# Mutating an antibody Fv against GlpE

The target is the thiosulfate sulfurtransferase GlpE from Proteus mirabilis.

Target sequence: MDSFQFLSVEQAYQFWVSQSAILVDVRDPQSYRLGHATGAFHLTNDTLNQFLQDADFDVPVMVMCYHGHSSQGAAQYLVNMGFETVYSINGGFEAWLREFPQAITSLQ

Starting Fv, with heavy chain (HC) and light chain (LC) each numbered sequentially: VH: QVQLVQSGAEVKKPGASVKVSCKASGYDLTMGNLHWVRQAPGQGLEWMGRIAVKLGKKKYAPRLQDRVTMTRDTSTSTVYMELSSLRSEDTAVYYCARLRTRTKTAYYWGQGTTVTVSS VL: DVVMTQSPLSLPVTLGQPASISCKSSQSLLHNKGNTYLNWFQQRPGQSPRRLIYEASNRASGVPDRFSGSGSGTDFTLKISRVEAEDVGVYYCMQTLQFPITFGQGTRLEIK

Predicted structure:
């Protein structure tokens, strides 16, 4: 069976800088609104169908959650839908905030 | 065991259409993509397109996009490739395949379907 | 489109001797941070293609260790350390970095 791959937060940042992958955030709405990686698409049950319709399945997708655990299930789901390359980001948003605070968008 | 079994050989006249089937067994067809690749006699391989089977989302090679249609019937675990306005240059063996490049086991190819286009 | 160029197109080899096949791409196949979207396939006479190498250098499951892949960027090599009779067939490189997926012209390996 095809599977997602793991990605360090540093590797995810390099993809983000070069704009060579889609970054999706699967955290709950309150957490996303309080702060998220800049440009991350908020992937929820309400946005999933539109994401699947609009996305180019040949562009890599990086999946971010809080700590890098629940993103693995979402990553596998996207692989199963036909996305060619999907990563789960180790350490999740917690690691991104710690390492790259300049790449965060928040309500404040 | 994973198998991709294709429909039998076809002989067609120029201008006709052909529809080749590819039936999957041993895995859930709706998981991932299925690709079509053809090989003219004595020639190399040419990628024709792929279908993300669950959603039916397709991408075709630009050279063929006006003539190729890929569809699926998940109830019979089958995908189809239809090529219209056939020409003699379309004479080839047509393969369906799972081409997941990032895994150790991406070598599930159908047995091939010979399509001969002759006047 | 990414053009894949193989050499040689015909490769006669004596049993037990090494063989080497080159594949060059018209643009880099390296995706950010080390993923290389280059595969090698073998097509034995009368059979469907079978994958030998993925990501330029990794052997697919069930592929003998006499097959190895190397290279990066635009220049890639498939090597067979000791050619056996069962290795007769046509070898293709394939890129999947961008659509359309494209193949090299093929290298026909034959036993002298």
């Amino acid at each position: 069976m095809d599977s997602f791959q793991f990605l360090s937060v540093e590797q995810a940042y390099q993809f983000w800088v070069s704009q060579s992958a889609i970054l999706v955030d699967v955290r709950d709405p309150q957490s996303y609104r309080l702060g998220h990686a800049t440009g991350a698409f908020h992937l929820t049950n309400d946005t999933l169908n539109q994401f699947l319709q609009d996305a180019d399945f040949d562009v890599p997708v990086m999946v971010m959650c809080y700590h890098g655990h629940s993103s693995q299930g979402a990553a596998q789901y996207l692989v199963n839908m036909g996305f060619e390359t999907v990563y789960s980001i180790n350490g999740g948003f917690e690691a991104w905030l710690r390492e790259f605070p300049q790449a965060i968008t928040s309500l404040q | 065991q994973v198998q991709l079994v294709q429909s039998g050989a076809e002989v067609k006249k120029p201008g006709a259409s052909v529809k080749v089937s590819c039936k999957a067994s041993g895995y859930d067809l709706t998981m991932g993509n299925l690709h079509w690749v053809r090989q003219a006699p004595g020639q190399g391989l040419e990628w024709m397109g792929r279908i993300a089977v669950k959603l039916g989302k397709k991408k075709y090679a630009p050279r063929l996009q006006d003539r190729v249609t890929m569809t699926r019937d998940t109830s019979t675990s089958t995908v189809y490739m239809e090529l219209s306005s056939l020409r003699s240059e379309d004479t080839a063996v047509y393969y369906c395949a799972r081409l997941r490049t990032r895994t150790k086991t991406a070598y599930y190819w159908g047995q091939g379907t010979t399509v001969t286009v002759s006047s | 489109d990414v053009v894949m160029t193989q050499s040689p197109l015909s490769l006669p080899v004596t049993l037990g001797q090494p063989a080497s096949i080159s594949c060059k791409s018209s643009q880099s196949l390296l995706h950010n941070k080390g993923n290389t979207y280059l595969n090698w396939f073998q097509q034995r006479p009368g059979q469907s293609p079978r994958r030998l190498i993925y990501e330029a250098s990794n052997r697919a499951s069930g592929v003998p260790d006499r097959f190895s892949g190397s290279g990066s960027g635009t220049d890639f090599t498939l090597k067979i350390s000791r050619v056996e009779a069962e290795d007769v067939g046509v070898y293709y490189c394939m890129q999947t970095l961008q659509f359309p997926i494209t193949f090299g012209q093929g290298t026909r390996l034959e036993i002298k």

Every structure here is predicted, and each effect is computed from the modelled interface rather than measured.

## HC M31E and LC H31R/K33D

What happens when HC M31E is combined with LC H31R/K33D?

Predicted affinity rises, and this mutant becomes the parent. LC Lys33 only grazes target Gln11, whereas Asp33 hydrogen-bonds to it through the backbone, lies against target Phe15 and Tyr87, and bonds to Tyr87. LC Arg31 stays on target Phe15 and trades contact with Pro60 for a hydrogen bond to Thr85. HC Glu31 rests on target Asn80, as methionine does. The light-chain contacts may explain the gain, but no mutation is isolated.

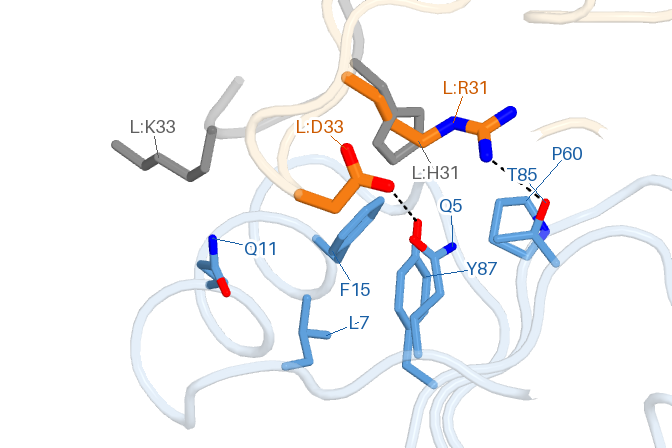
LC H31R/K33D (old side chains gray, new orange) by target Gln11, Phe15, Thr85 and Tyr87 (blue), with the old binder overlaid on the new pose. Here and below, any dashes link polar atoms that lie close in one sampled model; some don't hold up in repeat predictions, and the text doesn't count them.

## HC T30Q/G32L/K57Y

How does the parent respond to HC T30Q/G32L/K57Y?

Predicted affinity falls sharply, and the parent stays. The mutant cannot be placed reliably, so only the old contacts offer clues. HC Thr30 brushes target Asn80, HC Gly32 bonds to it backbone to backbone, and HC Lys57 bonds to the target backbone at Leu52, Gln53 and Ala55. Leucine may crowd the glycine site, and tyrosine cannot reproduce lysine's spread of hydrogen bonds.

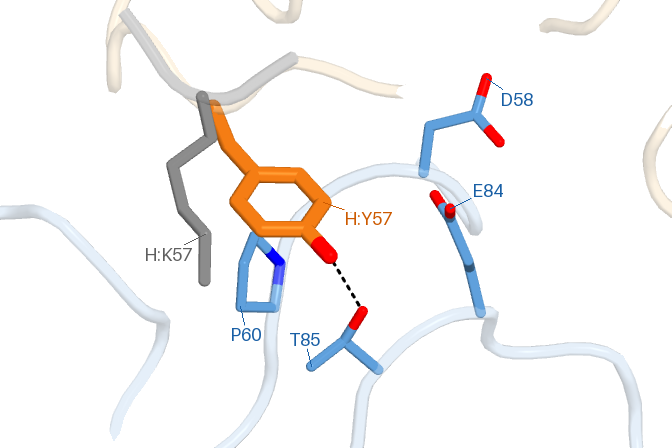
HC K57Y with target Asp58, Pro60, Glu84 and Thr85, the parent overlaid on the new pose.

## HC G32Y/R100Y and LC G34E

What follows from HC G32Y/R100Y with LC G34E?

This mutant is expected to be a much weaker binder and is dropped. It docks differently: HC Tyr100 lies on target Gln76, whereas Arg100 forms a salt bridge with target Asp2. Neither HC Tyr32 nor LC Glu34 keeps a steady contact. Lost charge pairing and bulk in place of glycine are both plausible causes.

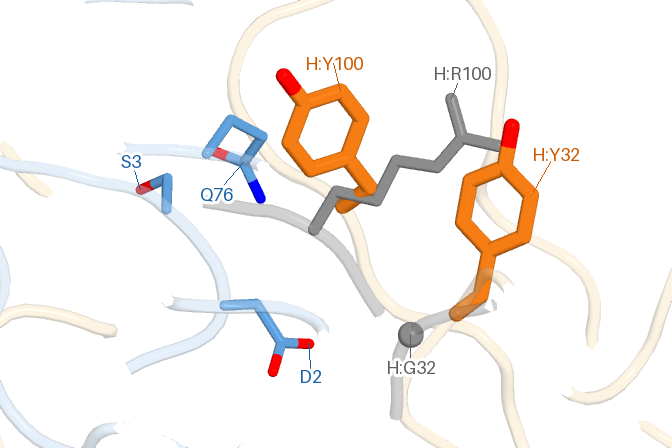
HC G32Y/R100Y with target Asp2, Ser3 and Gln76, the parent overlaid on the new pose.

## HC E31F/A52V/L55F

Does HC E31F/A52V/L55F change the prediction?

Predicted affinity holds about level, so the parent is kept. HC Phe31 still meets target Asn80, and HC Val52 still meets target Phe57. HC Phe55 retains target Phe57 and Met81 but loses Leu52. This hydrophobic patch seems to accept larger nonpolar side chains without rewarding them.

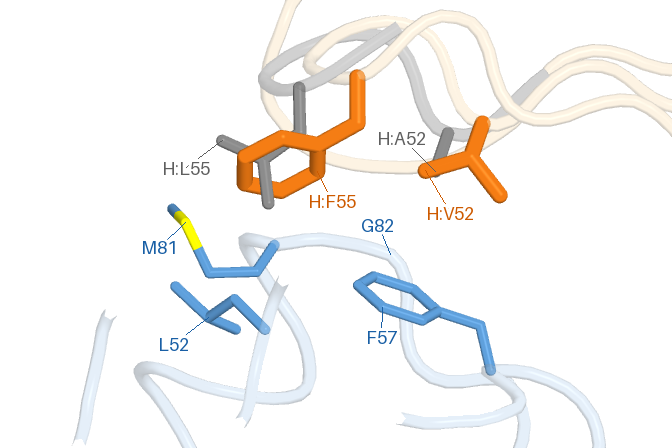
HC A52V/L55F beside target Leu52, Phe57, Met81 and Gly82.

## HC K54T/T101H and LC D33H

How does HC K54T/T101H fare alongside LC D33H?

A far weaker binder is expected, and the parent stands. No dependable pose emerges. In the parent, HC Lys54 leans on target Met81, HC Thr101 has no lasting partner, and LC Asp33 fits against target Gln11, Phe15 and Tyr87. Threonine may be too short to reach Met81, or either histidine may fit poorly.

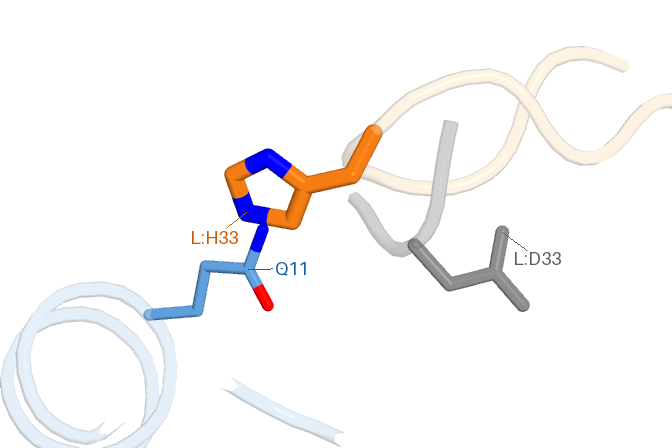
LC D33H with target Gln11, the parent overlaid on the new pose.

## HC T30H/R98L/R100N

Which way, if any, does HC T30H/R98L/R100N move predicted affinity?

It falls, and the mutations are discarded. HC Arg98 and Arg100 both form salt bridges with target Asp2. HC Leu98 has no stable contact, nor does His30, and HC Asn100 only skims target Met1 and Asp2. The loss of positive charge beside the aspartate is a likely cause, though contacts also shift elsewhere.

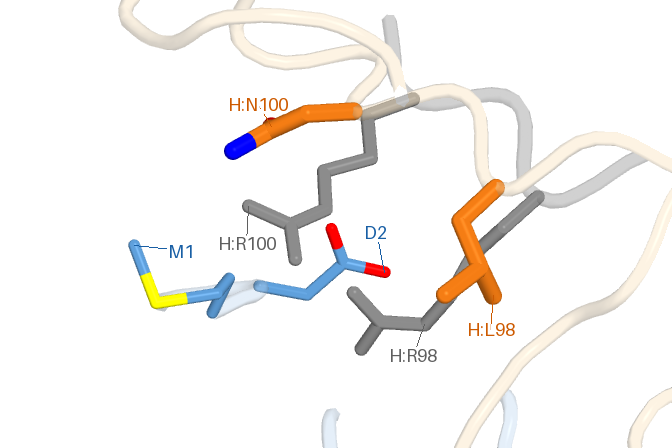
HC R98L/R100N near target Met1 and Asp2.

## HC K54W

What does HC K54W do alone?

The mutant is expected to be a weaker binder, so lysine stays. Tryptophan still touches target Met81, but neighboring HC Leu55 no longer does, and the light chain loses contacts with target Gln11 and Gln14. The rigid ring may nudge the Fv out of position where a slender, flexible chain fits.

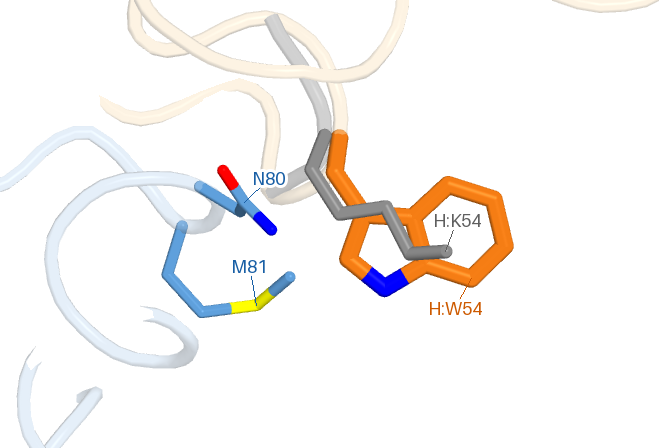
HC K54W beside target Asn80 and Met81.

## HC G32N and LC D33S/F99R

What is the effect of HC G32N with LC D33S/F99R?

Predicted affinity is essentially unchanged, and so the parent remains. LC Ser33 reproduces the aspartate's contacts, suggesting that a small polar group matters more there than charge. LC Arg99 adds salt bridges to target Asp58 and Glu84. However, HC Asn32 lacks glycine's bond to target Asn80, and HC Arg98 loses its bridge to target Asp2. Gains and losses may cancel.

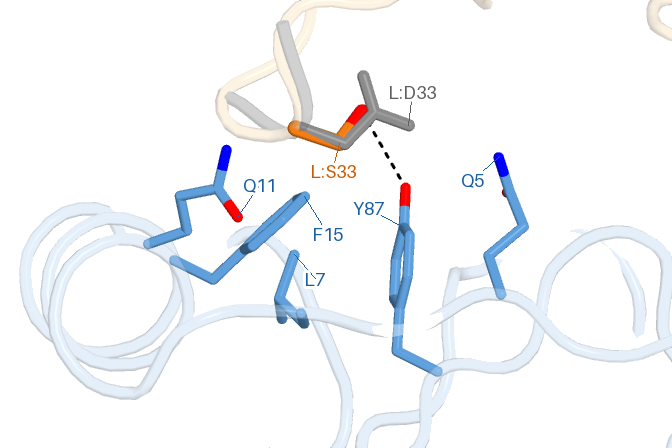
LC D33S among target Gln11, Phe15 and Tyr87.

## LC F99Y

Does the hydroxyl added by LC F99Y matter?

The mutant is expected to bind about as well as the parent and is not adopted. Both rings lie against target Asp58 and Glu84, and tyrosine adds a hydrogen bond to Glu84. That bond may only repay the cost of displacing water.

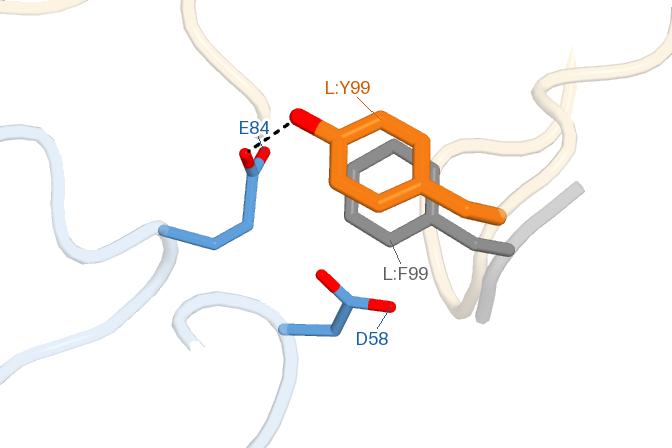
LC F99Y next to target Asp58 and Glu84.

## HC A52N/K57I and LC D33A

Where does HC A52N/K57I with LC D33A lead?

Predicted affinity falls steeply, and the parent is retained. The docking is too uncertain to show new contacts, and each mutation is suspect. HC Asn52 puts a polar group where alanine meets target Phe57. HC Ile57 lacks the amine that bonds to the target backbone, and LC Ala33 has no side-chain oxygen to offer target Tyr87.

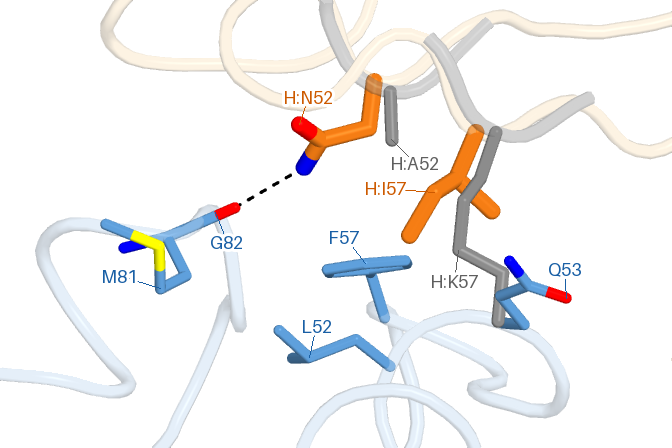
HC A52N/K57I with target Leu52, Gln53, Phe57 and Met81, the parent overlaid on the new pose.

## HC R50H

How does HC R50H compare with the parent?

Little changes in predicted affinity, and arginine is kept. Its salt bridge to target Asp58 gives way to histidine hydrogen bonds with Asp58 and Glu84, while HC Arg100 gains bonds to the target backbone. This salt bridge appears replaceable by other polar contacts.

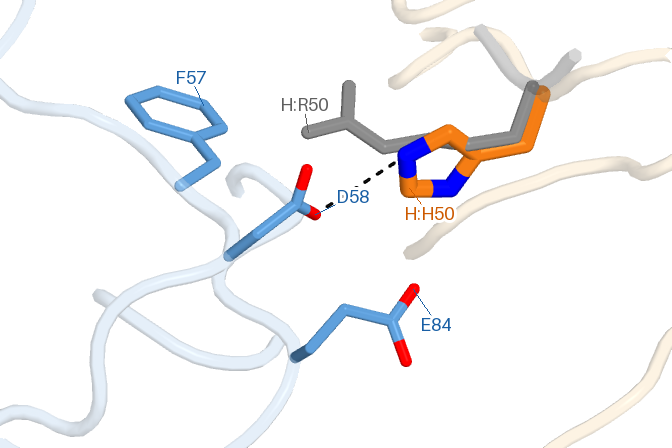
HC R50H near target Phe57, Asp58 and Glu84.

## HC N33Y/T101K and LC N35K

What comes of pairing HC N33Y/T101K with LC N35K?

The result is expected to be a weaker binder and is set aside. HC Tyr33 extends asparagine's contact with target Gly82 to Phe83 and Glu84, HC Lys101 gains a salt bridge to Glu84, and LC Lys35 preserves the bond to target Gln5. Yet HC Gly32, Ala52 and Leu55 lose contacts with target Asn80, Phe57 and Leu52, respectively. The larger side chains may make their new bonds by pushing neighboring loops away.

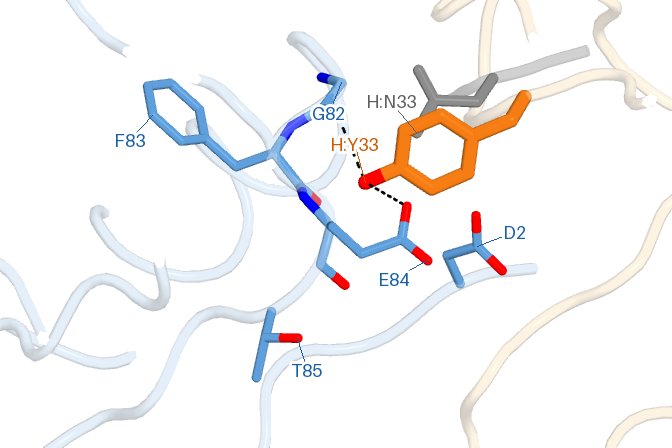
HC N33Y beside target Gly82, Phe83 and Glu84.

## HC R102S

What does shortening a side chain with HC R102S do?

Predicted affinity rises, making this mutant the parent. Arginine touches and hydrogen-bonds to target Gln5, while serine only grazes Gln5, Glu84 and Thr85. The gains lie nearby: HC His35 and the HC Thr101 backbone bond to target Glu84, and HC Arg100 bonds to the backbone of target Phe83. Removing bulk probably lets the loop settle closer.

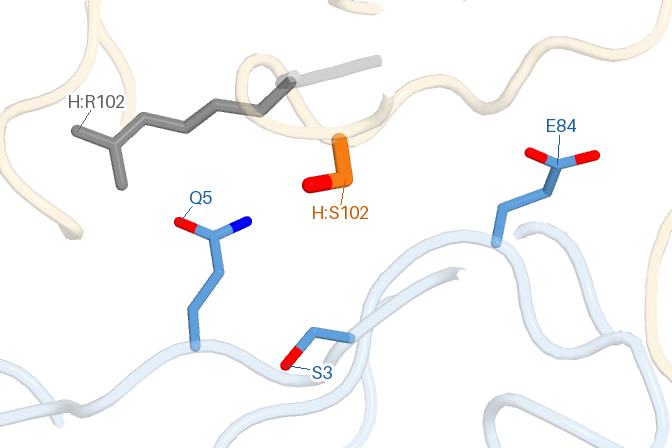
HC R102S with target Ser3, Gln5 and Glu84.

## HC T30H

How does HC T30H behave by itself?

Predicted affinity stays about the same, and the parent keeps threonine. A faint contact with target Asn80 disappears, and histidine finds no steady partner. The position seems peripheral, which points to the arginine mutations as the problem in HC T30H/R98L/R100N, although that mutant has a different parent.

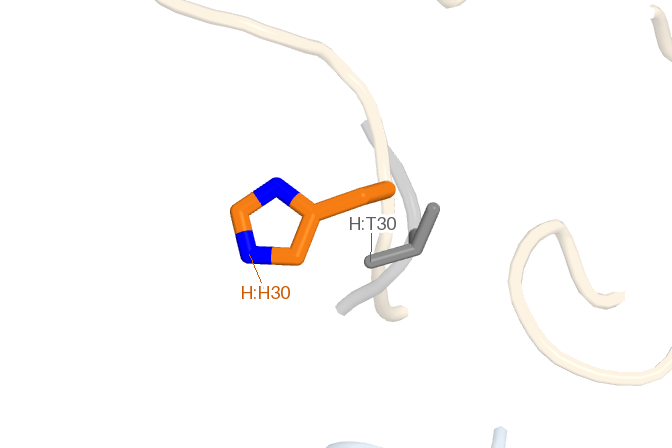
HC T30H, with no target residue near enough to draw.

## HC T101S and LC N32P

What results from HC T101S together with LC N32P?

This mutant is expected to be a slightly stronger binder and becomes the parent. HC Ser101 keeps its backbone bond to target Glu84, gives up threonine's packing there and adds a hydrogen bond to target Thr85. LC Pro32 sits against target Gln14 and Phe15, as asparagine does. The new bond or a stiffer loop could account for the small gain.

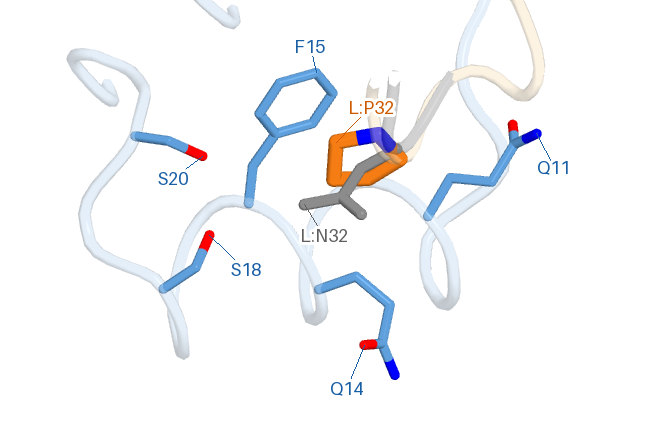
LC N32P near target Gln11, Gln14 and Phe15.

## What GlpE asks of a binder

The best design carries HC M31E/T101S/R102S and LC H31R/N32P/K33D. Its interface is confidently modelled, and it is expected to be a much stronger binder than the starting Fv.

Final sequence: VH: QVQLVQSGAEVKKPGASVKVSCKASGYDLTEGNLHWVRQAPGQGLEWMGRIAVKLGKKKYAPRLQDRVTMTRDTSTSTVYMELSSLRSEDTAVYYCARLRSSTKTAYYWGQGTTVTVSS VL: DVVMTQSPLSLPVTLGQPASISCKSSQSLLRPDGNTYLNWFQQRPGQSPRRLIYEASNRASGVPDRFSGSGSGTDFTLKISRVEAEDVGVYYCMQTLQFPITFGQGTRLEIK

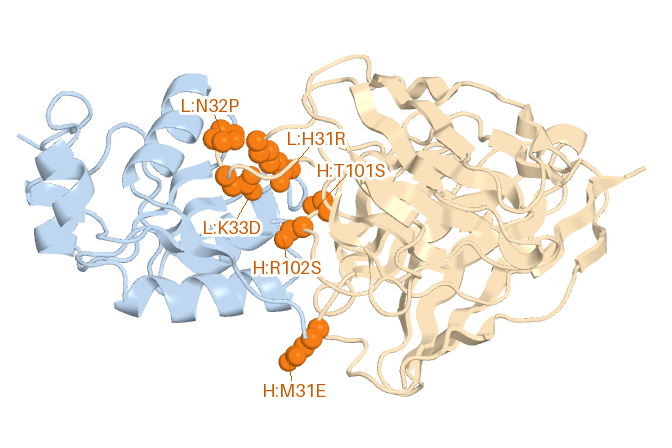
The final complex, with GlpE pale blue, the Fv pale orange and mutated side chains as orange spheres.

The predictions favor arginines at HC 98 and 100 facing target Asp2. Around target Asp58 and Glu84 they are more permissive, accepting arginine or histidine at HC 50 and an aromatic residue or arginine at LC 99. Small side chains suit HC 102, where serine's benefit is isolated, and perhaps HC 101.

Against target Leu52, Phe57 and Met81, they favor nonpolar residues at HC 52 and 55, with lysines at HC 54 for packing and HC 57 for bonds to the target backbone. Around target Phe15 and Tyr87, the preferred designs pair LC Arg31 with aspartate or serine at LC 33.

The predictions argue against tryptophan at HC 54. Less certainly, since these mutations come in groups, they also disfavor large side chains at HC 32 and 33 and the replacement of HC Lys57 or Arg100. Extra contacts seem to help only when the surrounding loops keep their fit.